Designing a minibinder against a MarR family transcriptional regulator

Target sequence: MEEKILNLLQKINTIYRSAQKYATRELSKNDISAIEAAILTKICNFSAPQDEISKEIGVDKAYISRVLAKMEEKNLILKKNSQKDKRIREIEITKLGKEKLNIRQQILVKWCEETFGDISLKELNLLTEAIEIISNKANEK

Starting binder: QFLSLKERREMQKIAAIVKLLLIYFEKKLEEEGDDEEIKEIIKELRKILEKLQAQGFDAYYVI

All structures and binding effects described here are computed predictions, not laboratory measurements.

Lys51, on the binder's second helix, hydrogen bonds to target Asn136. What comes of swapping lysine 51 to glutamine? The mutant scores level with the starting design, which remains the incumbent, the best so far. Gln51 only grazes target Ser135, Asn136 and Asn139, so the original bond seems to be worth little.

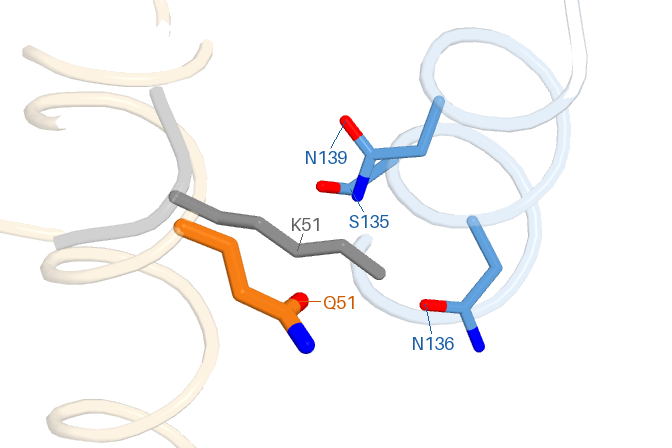
Lysine 51 to glutamine near target Ser135, Asn136 and Asn139, with the old side chain gray, the new one orange and target residues blue. Here and below, any dashes link polar atoms that lie close in one sampled model; the discussion ignores those that don't recur across predictions.

On the binder's first helix, Glu10 brushes target Leu9. Does changing glutamate 10 to aspartate matter? No difference is predicted, and the swap is dropped. The shorter acid rests against Leu9, but a charged group probably gains little from a hydrocarbon neighbor.

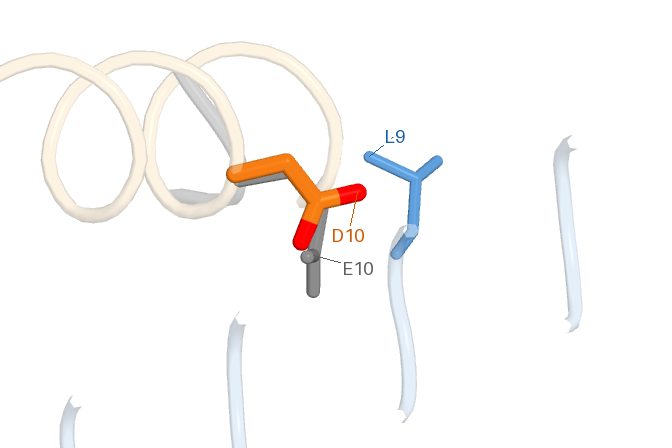
Glutamate 10 to aspartate beside target Leu9.

What about glutamate 10 to tryptophan with tyrosine 24 to phenylalanine? Tyr24, also on the first helix, lies against target Cys112, Glu113, Phe116, Gly117 and Leu124. The pair is expected to hurt. Trp10 reaches target Leu9 and Ile12, but Phe24 loses Leu124, and binder Ile17 moves from target Tyr16 to Ile12. Either the missing hydroxyl or the bulky tryptophan could be responsible.

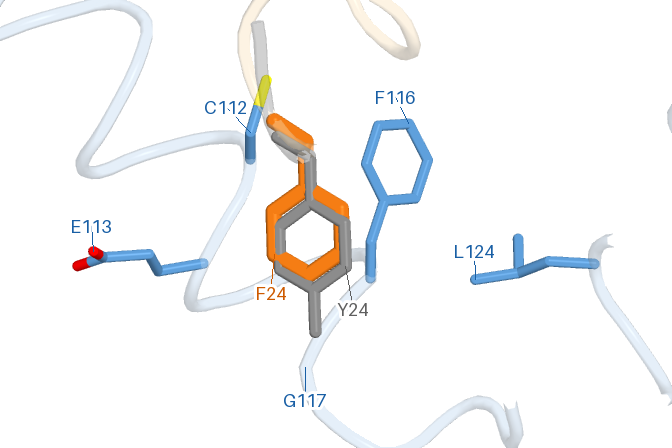
Tyrosine 24 to phenylalanine among target Cys112, Glu113, Phe116, Gly117 and Leu124.

Binder Lys13, in the first helix, hydrogen bonds to target Asn13 and touches Tyr16. Ile63, ending the binder's tail, also touches Tyr16 and makes a backbone hydrogen bond to target Arg104. How do lysine 13 to methionine and isoleucine 63 to glutamine fare? They score below the incumbent. Met13 keeps the packing without the bond, while Gln63 trades both contacts for a backbone bond to target Gln20. A loosened tail may explain the loss, though neither swap is tested alone.

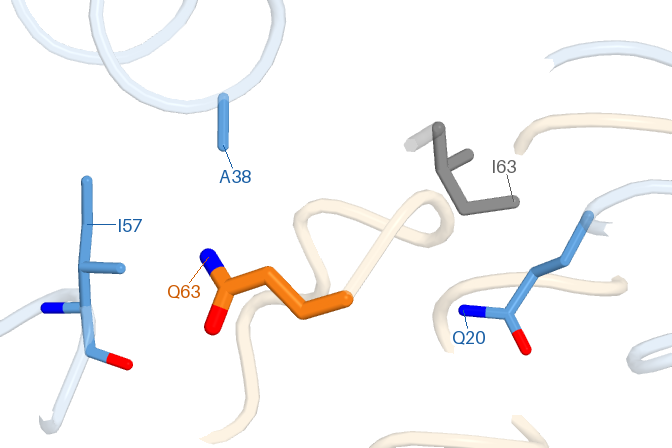
Isoleucine 63 to glutamine near target Gln20, Ala38 and Ile57, with the old binder laid onto the new pose.

What if lysine 51 goes to alanine, which cannot bond to target Asn136? The predicted effect is neutral, and lysine stays. Ala51 makes no lasting contact with the target, further evidence that this side chain is dispensable.

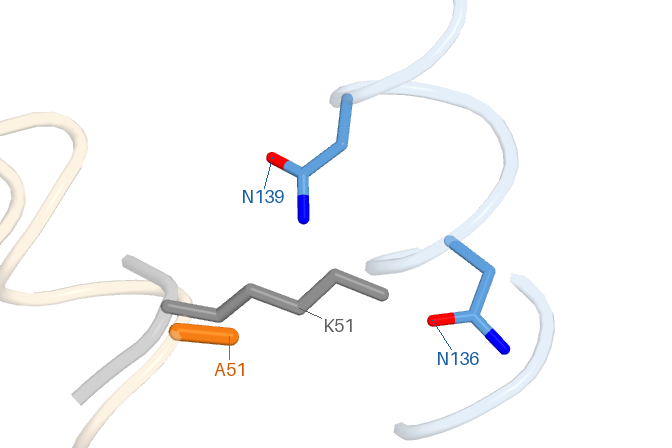
Lysine 51 to alanine near target Asn136 and Asn139.

Phe25, on the binder's first helix, sits against target Leu121 and Leu124, and Leu52, on the second, skims target Ser135. What follows from phenylalanine 25 to tyrosine plus leucine 52 to glutamate? The result is a predicted loss. Both new residues keep the same neighbors, although binder Gln55 loses its bond to target Asn139 and binder Ile41 leaves Leu121. Polar groups may be costly where nonpolar ones sat.

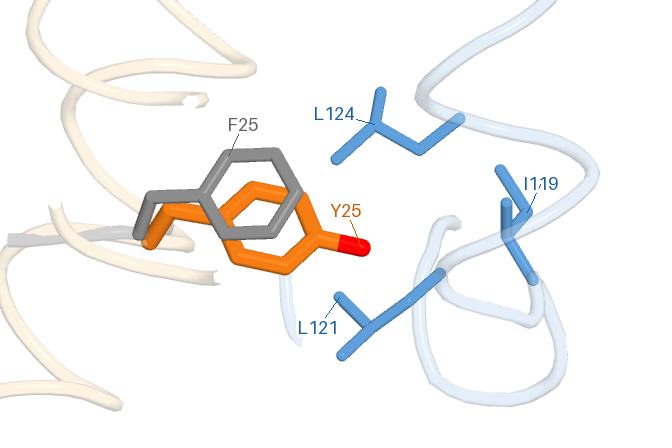
Phenylalanine 25 to tyrosine beside target Ile119, Leu121 and Leu124.

Ile41, on the binder's second helix, leans on target Leu121 and Asn125. How does isoleucine 41 to glutamine compare? It is expected to help, and this mutant becomes the incumbent. Gln41 keeps both contacts and hydrogen bonds to target Thr128. Its amide probably suits this border between greasy and polar surface. Elsewhere, binder Leu3 and Glu7 engage target Lys141, while binder Lys51 releases Asn136.

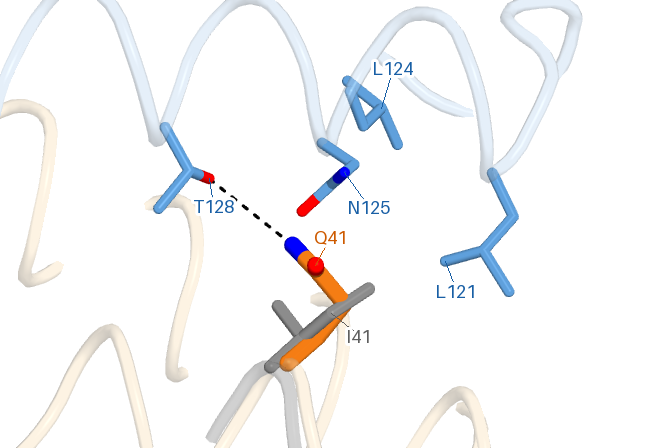
Isoleucine 41 to glutamine among target Leu121, Leu124, Asn125 and Thr128.

One turn along, binder Leu45 presses on target Thr128, while Val62 in the tail grazes target Tyr16 and Gln20. What do leucine 45 to asparagine and valine 62 to tyrosine do together? They tie with the incumbent and are not kept. Asn45 hydrogen bonds to Thr128, and Tyr62 forms bonds involving backbone atoms with target Gln20 and Ile57. These may merely repay the cost of taking polar groups out of water.

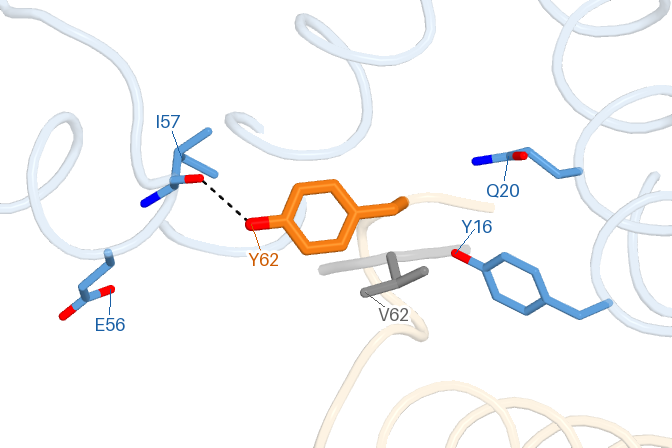
Valine 62 to tyrosine near target Tyr16, Gln20, Glu56 and Ile57.

Leu20, on the binder's first helix, nestles against target Trp111 and Cys112, and Gln55, on the second, hydrogen bonds to target Asn139. Consider leucine 20 to methionine with glutamine 55 to isoleucine: what happens? The predicted loss is large, and the binder can no longer be placed reliably. Without trustworthy contacts the cause is unclear, though flexible methionine may fit poorly where leucine sat.

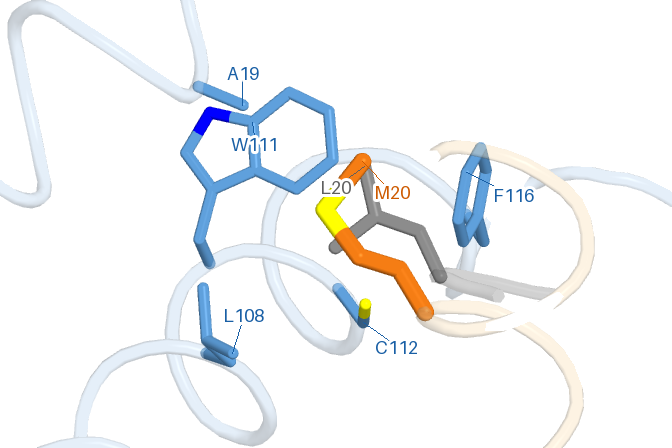
Leucine 20 to methionine with target Ala19, Leu108, Trp111, Cys112 and Phe116.

On the binder's first helix, Ala16 meets target Tyr16 and Val18 meets target Ile131. What is the effect of alanine 16 to glycine and valine 18 to leucine? The mutant scores far below the incumbent. Gly16 hardly reaches Tyr16, Leu18 stays on Ile131, and binder Leu21 and Ile23 lose target Leu127 and Cys112, respectively. Glycine may weaken the helix, or the larger leucine may push it out of place.

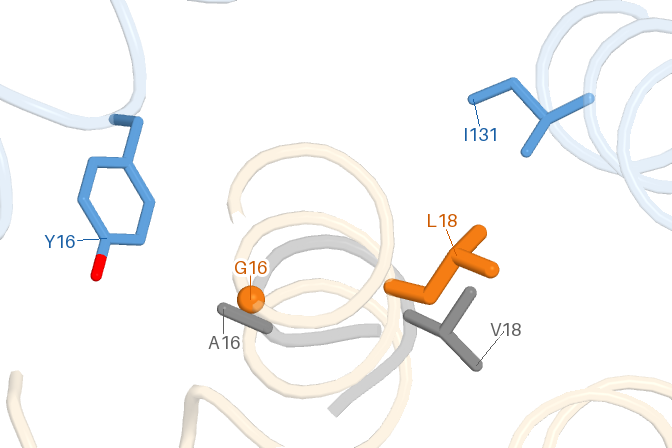
Alanine 16 to glycine and valine 18 to leucine with target Tyr16 and Ile131.

Glu31, late in the binder's first helix, lies near the like charge of target Glu113. Does glutamate 31 to lysine change anything? The prediction hardly moves, so glutamate stays. Lys31 does form a salt bridge with Glu113, but water may screen the charges here enough to make their sign unimportant.

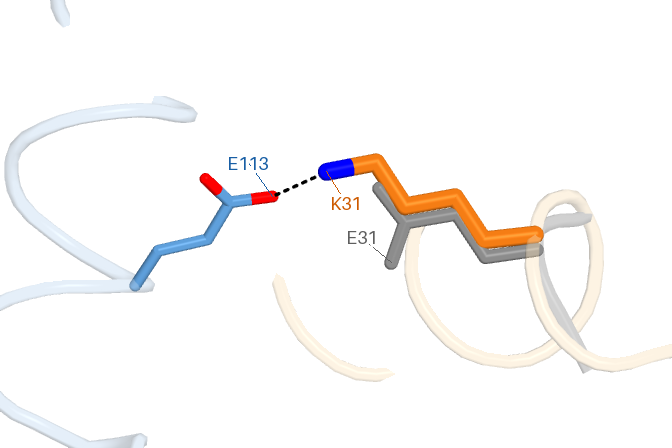
Glutamate 31 to lysine beside target Glu113.

With binder Glu10 brushing target Leu9 and binder Leu45 on target Thr128, how do glutamate 10 to alanine and leucine 45 to valine score? They are expected to hurt badly. Ala10 contacts Leu9, but Val45 scarcely reaches Thr128, and binder Leu3 and Glu7 let go of target Lys141. Valine, short and a poor helix former, is the likelier cause, since the earlier asparagine at least bonded to Thr128. The alanine cannot be ruled out.

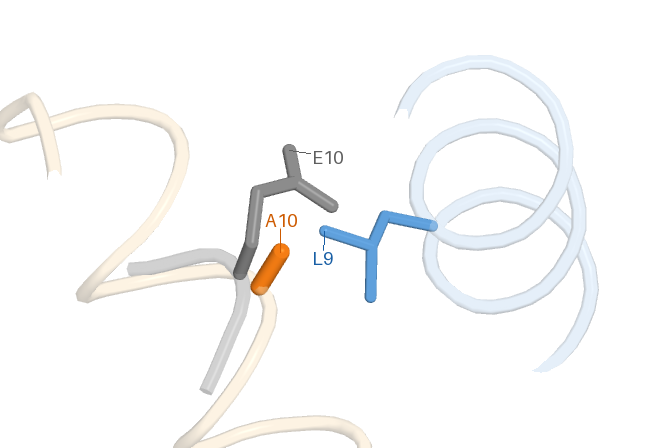
Glutamate 10 to alanine beside target Leu9.

Binder Leu21, in the first helix, fits against target Phe116 and Leu127. What does leucine 21 to tyrosine do? This single swap brings a large predicted loss. Tyr21 leaves both partners for target Ile119, and the whole binder shifts. The site is probably too tight and nonpolar for a ring with a hydroxyl.

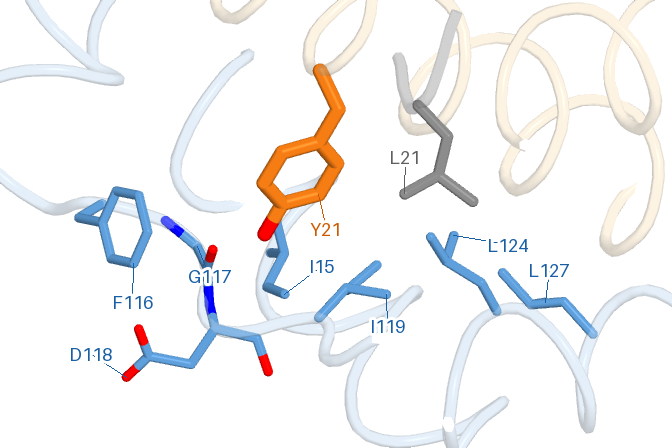
Leucine 21 to tyrosine among target Ile15, Phe116, Gly117, Asp118, Ile119, Leu124 and Leu127.

Leu3, in the binder's opening loop, rests on target Lys141, and Glu44, on the second helix, just reaches target Thr128. Where do leucine 3 to phenylalanine and glutamate 44 to arginine land? They score above the incumbent, and both carry forward. Phe3 stays on Lys141, while Arg44 lies along target Thr128 and Glu129 and forms salt bridges with Glu129 and Glu132. Binder Val62 also gains target Ala23, Ala34 and Arg104. Placing a positive charge by two acids is a plausible reason, though the swaps are not separated.

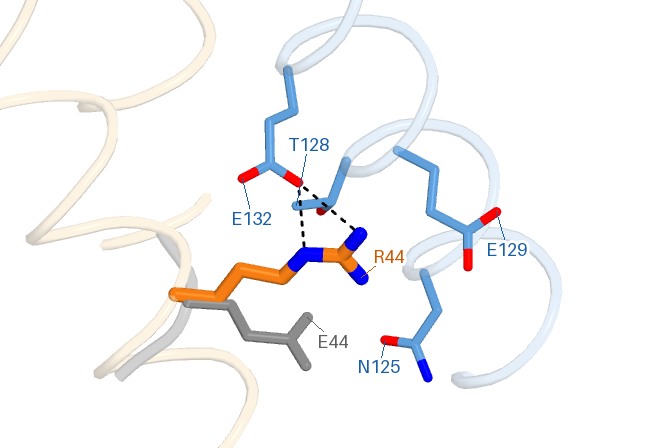
Glutamate 44 to arginine near target Asn125, Thr128, Glu129 and Glu132.

In the binder's tail, Asp58 lightly touches target Lys42. What about aspartate 58 to asparagine? No change is expected, and the incumbent stands. Asn58 skims target Glu56 instead, suggesting a peripheral position whose charge matters little.

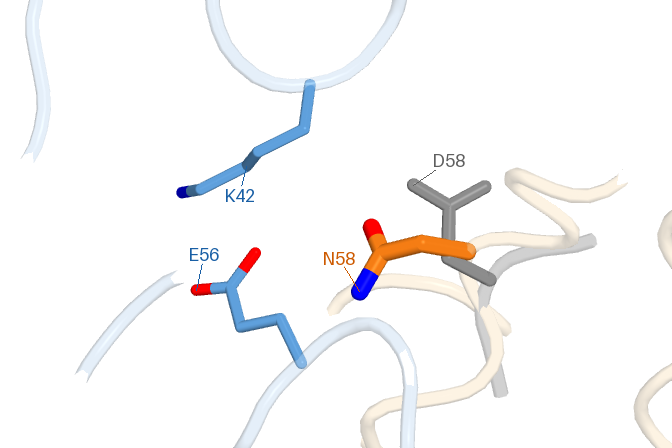
Aspartate 58 to asparagine near target Lys42 and Glu56.

At the binder's tip Gln1 grazes target Lys141, and binder Lys51 now only brushes target Asn136 and Asn139. How do glutamine 1 to histidine and lysine 51 to threonine compare? They score about even with the incumbent and are set aside. His1 lies against Lys141 and bonds to its backbone, while Thr51 grazes Asn139. Contacts between chain ends may be too mobile to add much.

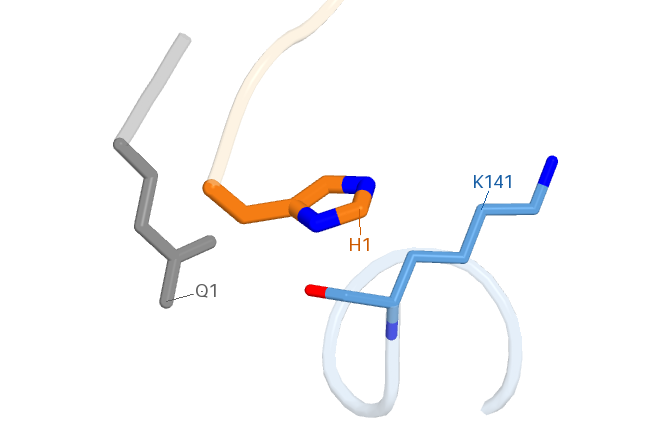
Glutamine 1 to histidine beside target Lys141.

Ile23, on the binder's first helix, covers target Leu108, Val109 and Cys112, and Ile48, on the second, lies against target Glu132. What results from isoleucine 23 to serine with isoleucine 48 to asparagine? A heavy loss is predicted. Ser23 bonds to target Gln105 and Asn48 to target Ser135, but the old packing is gone, as is some of binder Arg44's. The new bonds probably cannot replace the buried nonpolar surface.

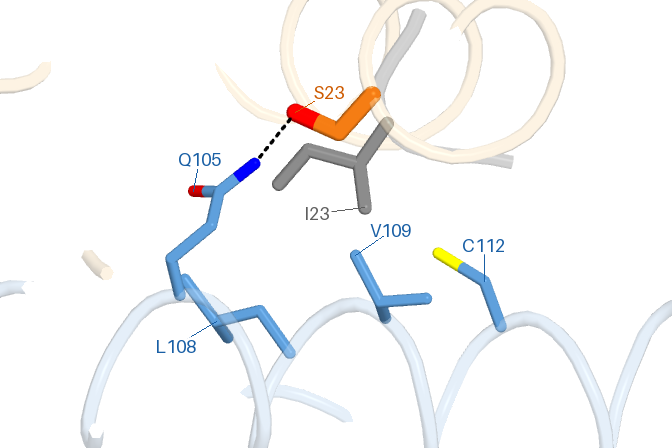
Isoleucine 23 to serine near target Gln105, Leu108, Val109 and Cys112.

Binder Lys13 still bonds to target Asn13 and touches Tyr16, while Tyr61 in the tail rests on target Ala38. What do lysine 13 to isoleucine and tyrosine 61 to tryptophan yield? The predicted result is a draw, and neither is adopted. Ile13 contacts target Ile12, Asn13 and Tyr16, whereas Trp61 only skims Ala38. Extra packing at position 13 may offset the lost bond and the looser ring.

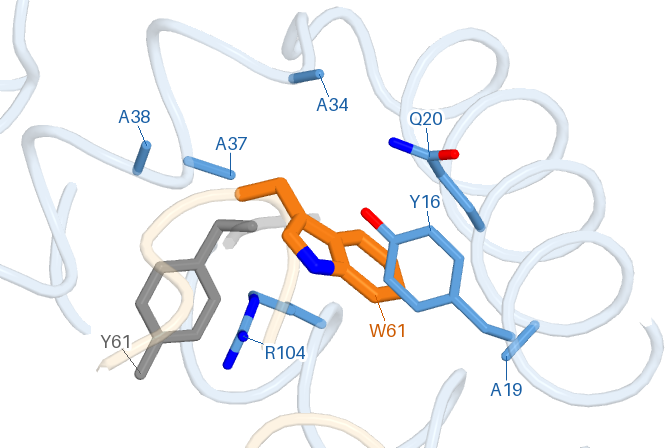
Tyrosine 61 to tryptophan among target Tyr16, Ala19, Gln20, Ala34, Ala37, Ala38 and Arg104.

The best design carries leucine 3 to phenylalanine, isoleucine 41 to glutamine and glutamate 44 to arginine. It scores far above the starting binder, with a confidently predicted interface.

Final binder: QFFSLKERREMQKIAAIVKLLLIYFEKKLEEEGDDEEIKEQIKRLRKILEKLQAQGFDAYYVI

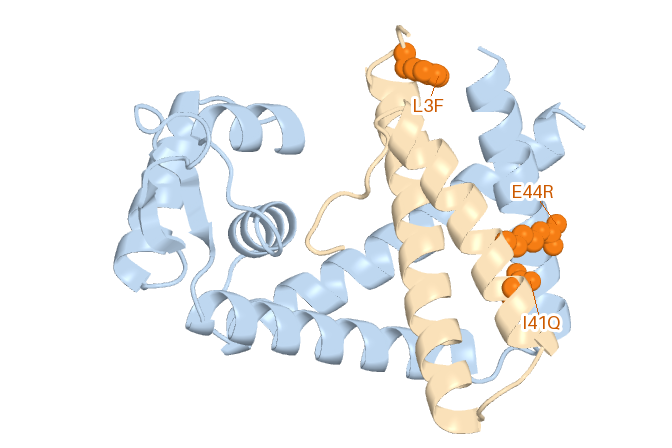
The final complex, with the target pale blue, the binder pale orange and side chains that differ from the start as orange spheres.

The predictions favor a closely fitted, largely nonpolar face on the binder's first helix. Ala16 and Ile17 meet target Tyr16, Val18 meets target Ile131, and Leu20, Leu21, Ile23, Tyr24 and Phe25 cover the target's surface from Leu108 to Leu127. Tyrosine at 21 is the clearest thing to avoid. Glycine at 16, methionine at 20 and serine at 23 are suspect, though each comes with a second swap.

On the binder's second helix, the predictions favor glutamine at 41, bonding to target Asn125 and Thr128, and probably arginine at 44 for target Glu129 and Glu132. Binder Leu45 and Ile48 seem best kept for their packing, as do Val62 and Ile63 near target Ala23 and Tyr16. Binder positions 1, 31, 51 and 58 appear tolerant, and a new hydrogen bond or salt bridge alone is no assurance of a predicted gain.